Mutating a nanobody against the Rho inhibitor YaeO

A lone arginine stands out at this site on YaeO, the Rho-specific inhibitor of transcription termination from Planctobacterium marinum. It sits in a loop, beside a helical surface that mixes acidic and hydrophobic side chains.

Target sequence: MLSCDLHDYLEIICMFHYEVSITLKNDTDIDGKALDVGLNAERQEVLTLESKSGIEAVLVEQIKLIEVLTPGARFKQVSLV

Starting nanobody sequence: QVQLVESGGGLVQPGGSLRLSCAASGFGDSILIMYWVRQAPGKGPEWLSHMGVENGATKYTDSVKGRFTISRDNAKNTLYLQMNSLKPDDTAVYYCVALVFDGDLRRYWGQGTQVTVSS

Structure prediction before any mutation:
Amino acid sequence: MLSCDLHDYLEIICMFHYEVSITLKNDTDIDGKALDVGLNAERQEVLTLESKSGIEAVLVEQIKLIEVLTPGARFKQVSLV
Amino acid sequence: QVQLVESGGGLVQPGGSLRLSCAASGFGDSILIMYWVRQAPGKGPEWLSHMGVENGATKYTDSVKGRFTISRDNAKNTLYLQMNSLKPDDTAVYYCVALVFDGDLRRYWGQGTQVTVSS
């Protein structure tokens, strides 16, 4: 389960559609514009992104780090571990 | 000193309308998102709607979509909730909440305003 502070960061990232680079726990990267955070059918928290290849859904529990690429954003990164 | 003050609650008949206000003071430009949250007797808090202050983007929970409208007067730094087609199930204390970034994320809650929908 995501902590209240971490969920707030995700909500901000999605509300303002920040461009982000996401590092997964398996050390692969996904880049894109954050669109939404919510629950899937299995009640797992999912971050939805618009990447160059289309709309992608990422399980929040698989995320290690989010780097914020949008200029002028109030914070530059969020560690989920 | 930061402060959120809700107003506009009261007693209203089913099908009626109310407009809630939340005056924010002392925050400068640090508020990122403002929320309306309600708590009915014997229930946990229920998120209803929120608005991104800088871009005006809004989101609503399904139970209030089409009946409630969130808006903000930037000049007055005041958040509103227009509530139409009120039902007895809407009876609750309504809270204004601000998500603030000033080096750290912080949540501030107002005192709440009572809305009672009854014949």

Numbering runs sequentially along each chain rather than by an antibody scheme. On the target, the arginine is R74, with F75 next to it. The helical surface includes D8, Y9, E11, I12, M15 and F16, and D36 lies on a strand. Every structure and binding outcome here is computed, and none is measured. Each mutant changes one nanobody residue and is compared with the baseline, the best design so far.

1. F101I changes a CDR3 phenylalanine that rests against the target's Y9, R74 and F75. The mutation is predicted to weaken binding, and the mutant has no reliable modeled pose. A flat ring probably suits these aromatic and arginine neighbors better than a branched aliphatic group does. The baseline keeps F101.

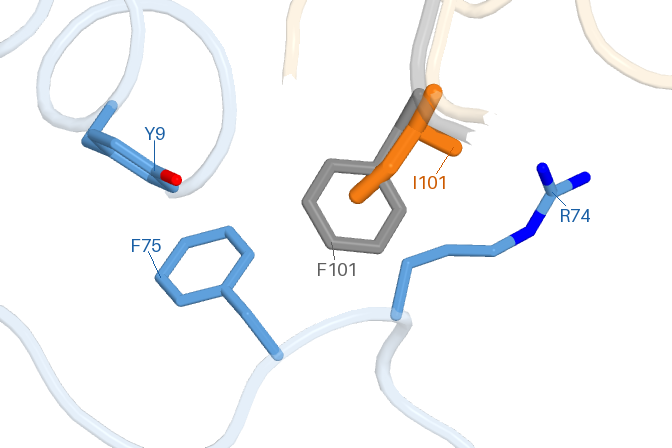
F101I beside target Y9, R74 and F75, with the old side chain in gray, the new one in orange and target residues in blue. These views use one predicted model apiece and draw its polar contacts as dashes; the description keeps to bonds found in a majority of the models.

2. L105I rearranges the branching of a CDR3 leucine lying against the target's D8, Y9 and I12. The predicted effect is neutral. Isoleucine touches the same residues, so this spot seems not to distinguish the two isomers. Leucine stays.

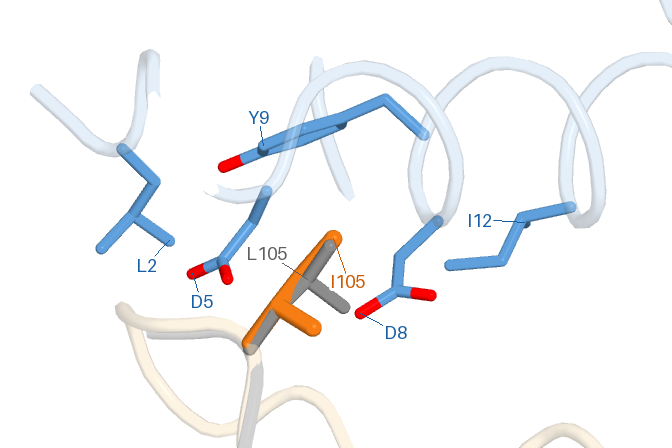
L105I with target L2, D5, D8, Y9 and I12.

3. R107K swaps one positive side chain for another in CDR3, where the arginine forms a salt bridge with the target's D8. This is predicted to be helpful. Lysine keeps the bridge, and the nanobody's K59 gains one with target E11. That extra pairing may contribute, as may the fit of lysine's smaller charged tip. The mutant becomes the baseline.

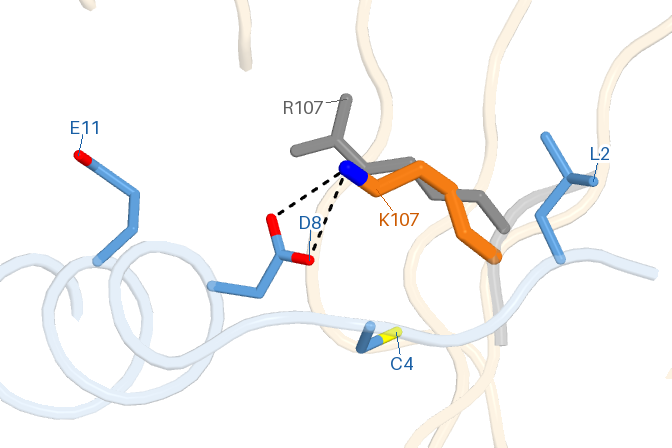
R107K with target L2, C4, D8 and E11.

4. H50A removes a CDR2 histidine ring that hydrogen-bonds to the target's E11 and presses against both E11 and M15. The mutation is predicted to strengthen binding and is carried forward. Alanine only grazes M15, so the contacts do not explain the gain. Perhaps the ring was crowded, or burying it cost more than its hydrogen bond returned.

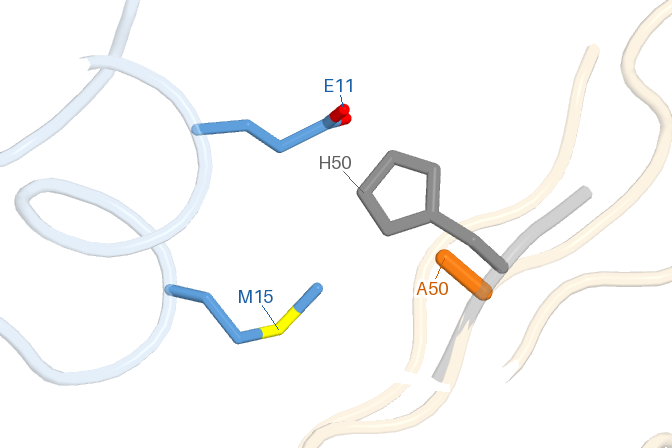
H50A with target E11 and M15.

5. D29E lengthens an acidic CDR1 residue whose backbone hydrogen-bonds to the target's R74. The change is predicted to be harmless but no advance. The same bond persists, as one would expect when the main chain supplies it. The baseline retains D29.

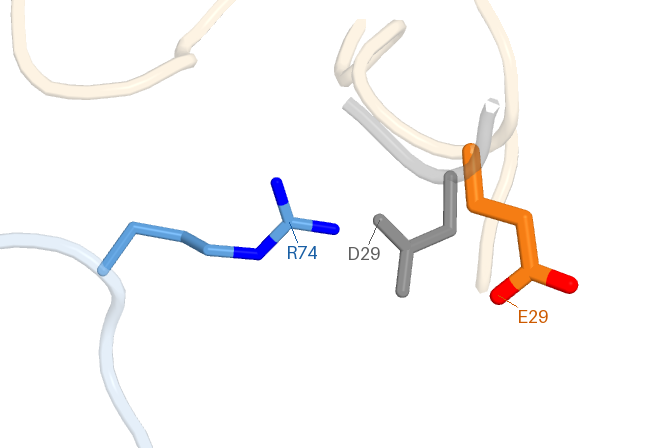
D29E with target R74.

6. L32H puts a polar ring in place of a CDR1 leucine nestled against the target's I12 and R74. The predicted effect is strongly negative, and the model finds no convincing placement for the nanobody. Leucine likely supplies a nonpolar fit against I12 and the arginine's hydrocarbon stem that histidine cannot match. L32 remains.

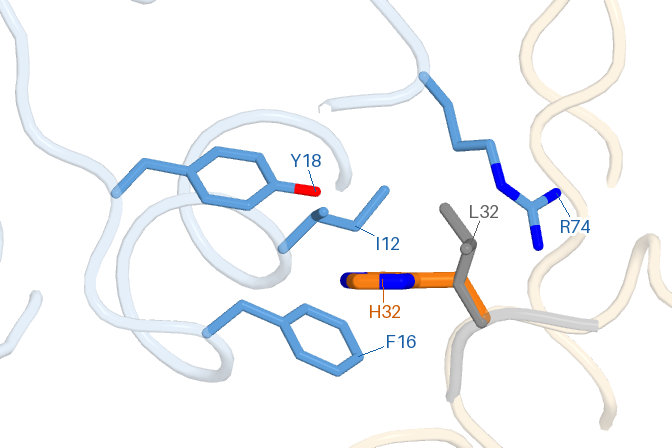
L32H laid onto the earlier design's pose, with target I12, F16, Y18 and R74.

7. L105Y brings a large aromatic side chain to CDR3, where the current baseline's leucine touches the target's C4, D8, Y9 and I12. It is predicted to be very harmful and is dropped. No dependable pose emerges. Since the similarly sized isoleucine was tolerated, tyrosine may simply be too big for the space beside the helix.

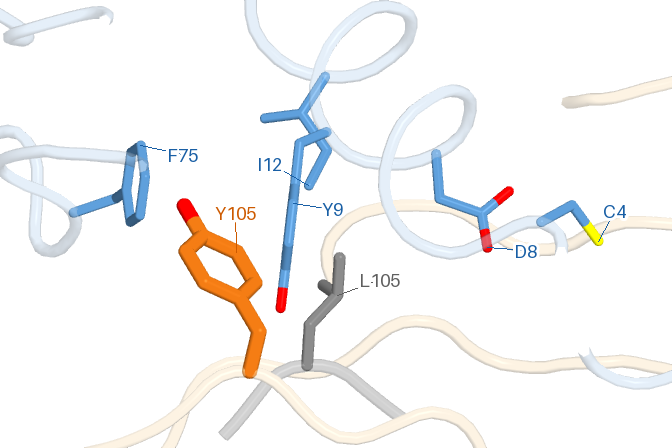
L105Y with target C4, D8, Y9, I12 and F75.

8. K107Y replaces the CDR3 lysine that contacts the target's C4 and pairs with the charge on D8. Binding is predicted to weaken sharply. Tyrosine lies against D8 and hydrogen-bonds to it, but the salt bridge is gone. The nanobody's I33 also loses touch with target E11, and its L99 with D8. Both arginine and lysine fare better, suggesting that this acidic patch calls for a positive charge. K107 is kept.

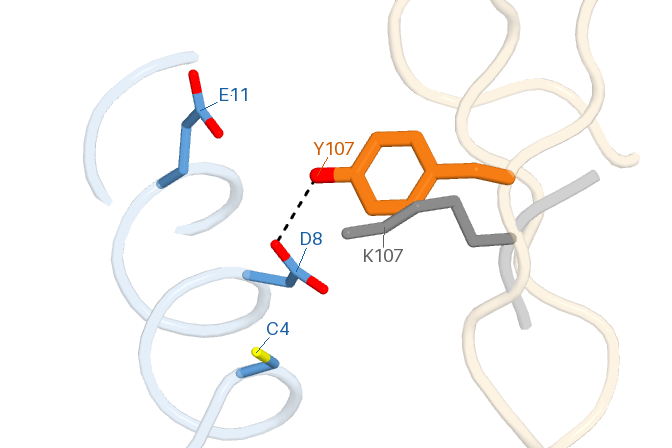
K107Y with target C4, D8 and E11.

9. I33V trims one carbon from a CDR1 isoleucine that spans the target's E11, I12 and M15. The mutation is predicted to do considerable harm, so isoleucine stays. Valine still meets I12 and M15 but no longer reaches E11. The missing carbon probably leaves a gap in a closely fitted part of the interface.

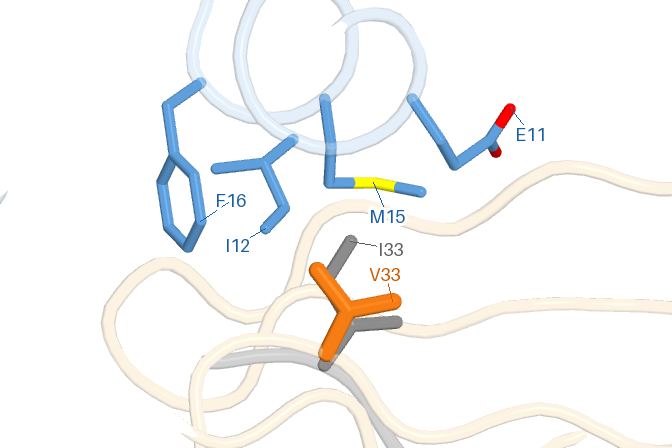
I33V with target E11, I12, M15 and F16.

10. G52S adds a small side chain to a CDR2 glycine that only brushes the target's M15 and F16. The predicted effect is negative. Serine packs against both, while the nanobody's L32 and E54 gain contact with F16 and its A50 with M15. However, the nanobody loses the D29 backbone bond to R74, along with the contacts of N55 with F16 and F101 with F75. The added bulk seems to nudge the loops out of a better arrangement, and glycine is retained.

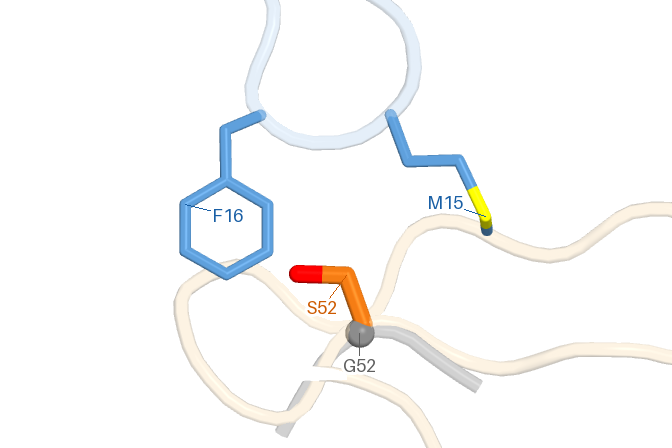
G52S with target M15 and F16.

11. N55M substitutes a flexible nonpolar chain for a CDR2 asparagine that hydrogen-bonds to the backbone of target M15 and leans on F16. This is predicted to weaken binding greatly. Methionine keeps the F16 contact but loses the hydrogen bond, the likely source of the penalty. Elsewhere, the nanobody's L32 and E54 reach F16 and its K59 bonds to the backbone of target V37, while its F101 parts from F75. The baseline is unchanged.

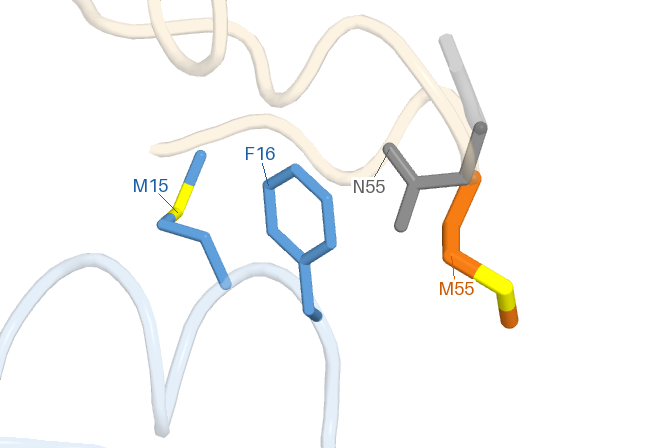
N55M with target M15 and F16.

12. D29S removes the charge from the CDR1 residue whose main chain bonds to the target's R74. Predicted binding is about the same, and the mutation is not adopted. Serine preserves the backbone bond just as glutamate did. Despite the nearby arginine, an acidic side chain here apparently adds little.

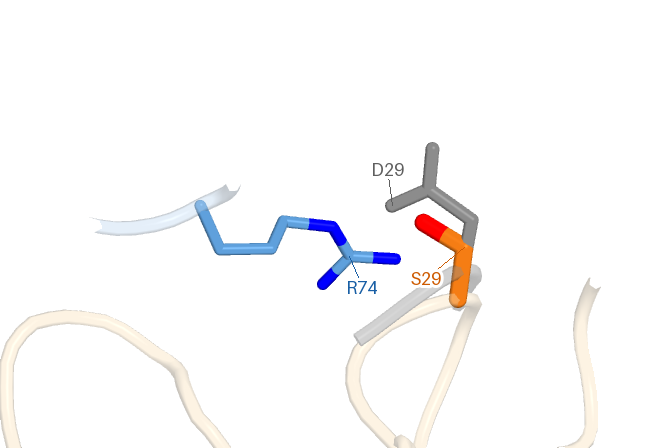
D29S with target R74.

13. F101Y adds a hydroxyl to the CDR3 ring, which in the current baseline contacts the target's R74 and F75. The mutation is predicted to be harmless, with no clear benefit. Tyrosine touches both residues and Y9 as well. Taken with the isoleucine mutant, this suggests that the aromatic ring is the useful feature. The baseline continues with F101.

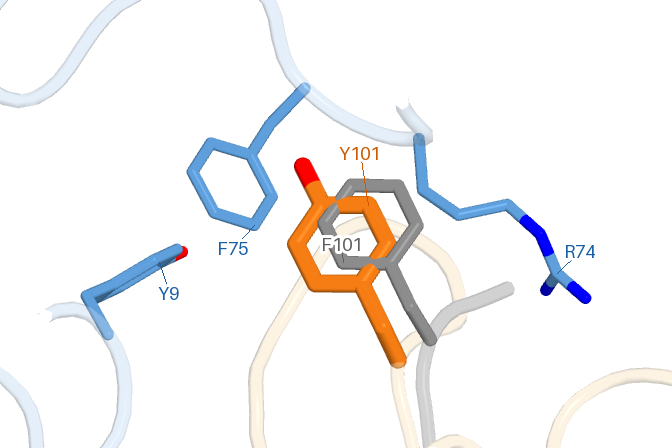
F101Y with target Y9, R74 and F75.

14. L99F enlarges a CDR3 leucine that sits against the target's D8 and I12. Its predicted effect is severely negative, and the mutant cannot be placed on the target with confidence. A rigid ring probably overfills the space that leucine occupies against the helix. L99 stays.

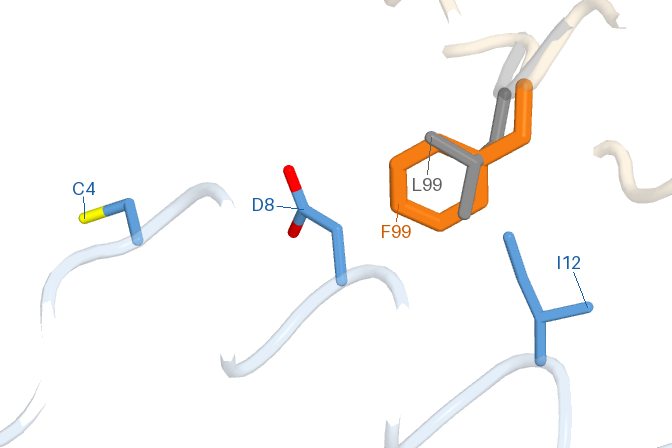
L99F with target C4, D8 and I12.

15. S30A takes the hydroxyl off a CDR1 serine that makes only glancing contact with the target's R74. The change is predicted to make little difference. Alanine's contact is equally faint, consistent with a position at the rim of the interface. Serine remains in the baseline.

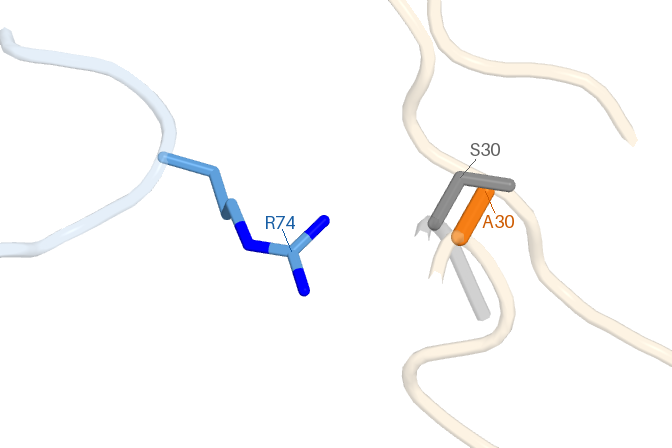
S30A with target R74.

16. Y35L replaces a tyrosine at the end of CDR1 that hydrogen-bonds to the target's E11. The mutation is predicted to be harmful and is set aside. Leucine makes no lasting contact with the target, and a new bond from the nanobody's K59 to the backbone of target V37 does not compensate. Tyrosine's reach and hydroxyl both seem useful for engaging the glutamate.

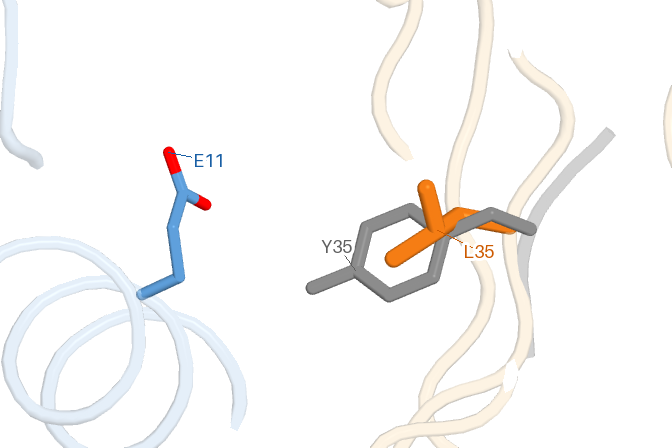
Y35L with target E11.

17. L105A cuts back the CDR3 leucine that contacts the target's C4, D8, Y9 and I12. The predicted effect is positive, making this mutant the new baseline. Alanine touches only Y9, but the nanobody's D104 now hydrogen-bonds to Y9, and its L32 and I33 both reach target F16. Less bulk may let the nanobody settle more favorably against the helix. That reading also fits the neutral result for isoleucine and the poor one for tyrosine.

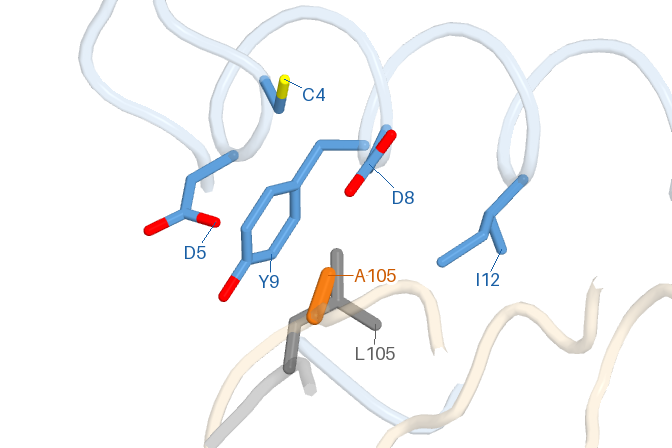
L105A with target C4, D5, D8, Y9 and I12.

18. L32E introduces a negative charge in CDR1, where leucine now lies against the target's I12, F16 and R74. The mutation is predicted to weaken binding substantially, and no trustworthy pose results. Glutamate could in principle pair with R74, but burying its charge beside I12 and F16 is probably too costly. As with histidine, a polar replacement fares badly, and leucine is kept.

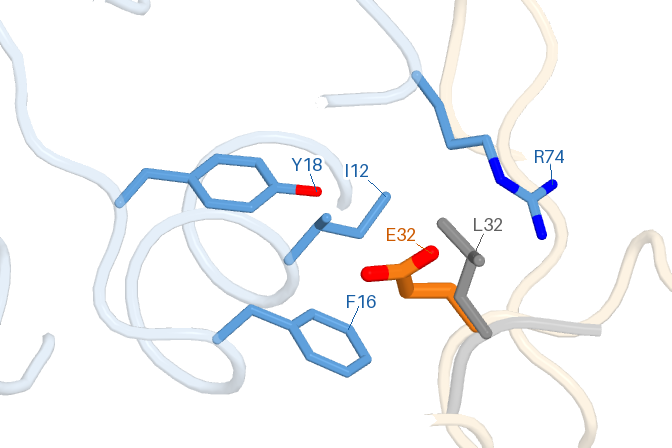
L32E laid onto the earlier design's pose, with target I12, F16, Y18 and R74.

19. N55L exchanges the CDR2 asparagine, which bonds to the backbone of target M15 and touches F16, for a nonpolar residue of similar size. It is predicted to be highly harmful. Leucine holds no stable target contact and the pose shifts, separating the nanobody's I33 from F16 and its K59 from M15. Neither leucine nor methionine can supply the amide's hydrogen bond, which likely helps anchor this loop. N55 stays.

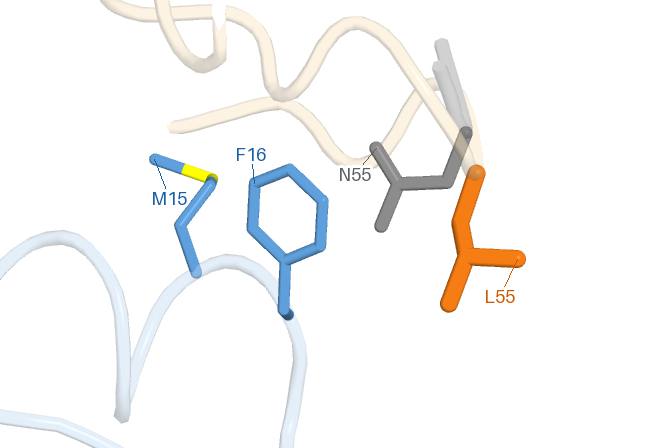
N55L with target M15 and F16.

The best design is mutant 17, which carries R107K, H50A and L105A. It is predicted to bind far better than the starting nanobody, although its modeled interface is only moderately confident.

Final nanobody sequence: QVQLVESGGGLVQPGGSLRLSCAASGFGDSILIMYWVRQAPGKGPEWLSAMGVENGATKYTDSVKGRFTISRDNAKNTLYLQMNSLKPDDTAVYYCVALVFDGDARKYWGQGTQVTVSS

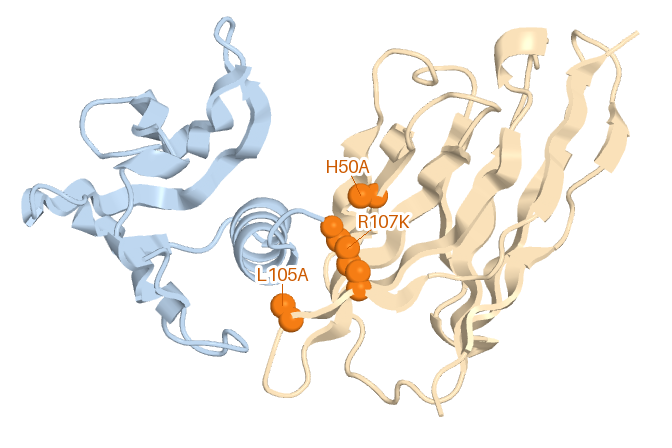
The whole final complex, with the target in pale blue, the nanobody in pale orange and the side chains that differ from the start as orange spheres.

For this target, the predictions favor closely fitted nonpolar side chains over I12, M15 and F16. The nanobody provides them with leucine at 32, isoleucine at 33 and leucine at 99. An aromatic ring at 101, either phenylalanine or tyrosine, suits the target's Y9, R74 and F75.

Around this core, the predictions favor specific polar partners. Lysine at nanobody position 107 pairs with target D8 and, in the final model, E11. Tyrosine at 35 bonds to E11, and asparagine at 55 to the M15 backbone. The nanobody's E54 and K59 also form salt bridges, with R74 and D36 respectively, though neither was mutated. Positions 29 and 30 tolerate the substitutions tried.

Small residues are favored at nanobody positions 50, 52 and 105, even when larger ones touch more of the target. The changes to avoid, on these predictions, are polar groups at 32, a shorter chain at 33, aromatic bulk at 99 or 105, loss of the ring at 101 or the charge at 107, and nonpolar replacements at 35 or 55.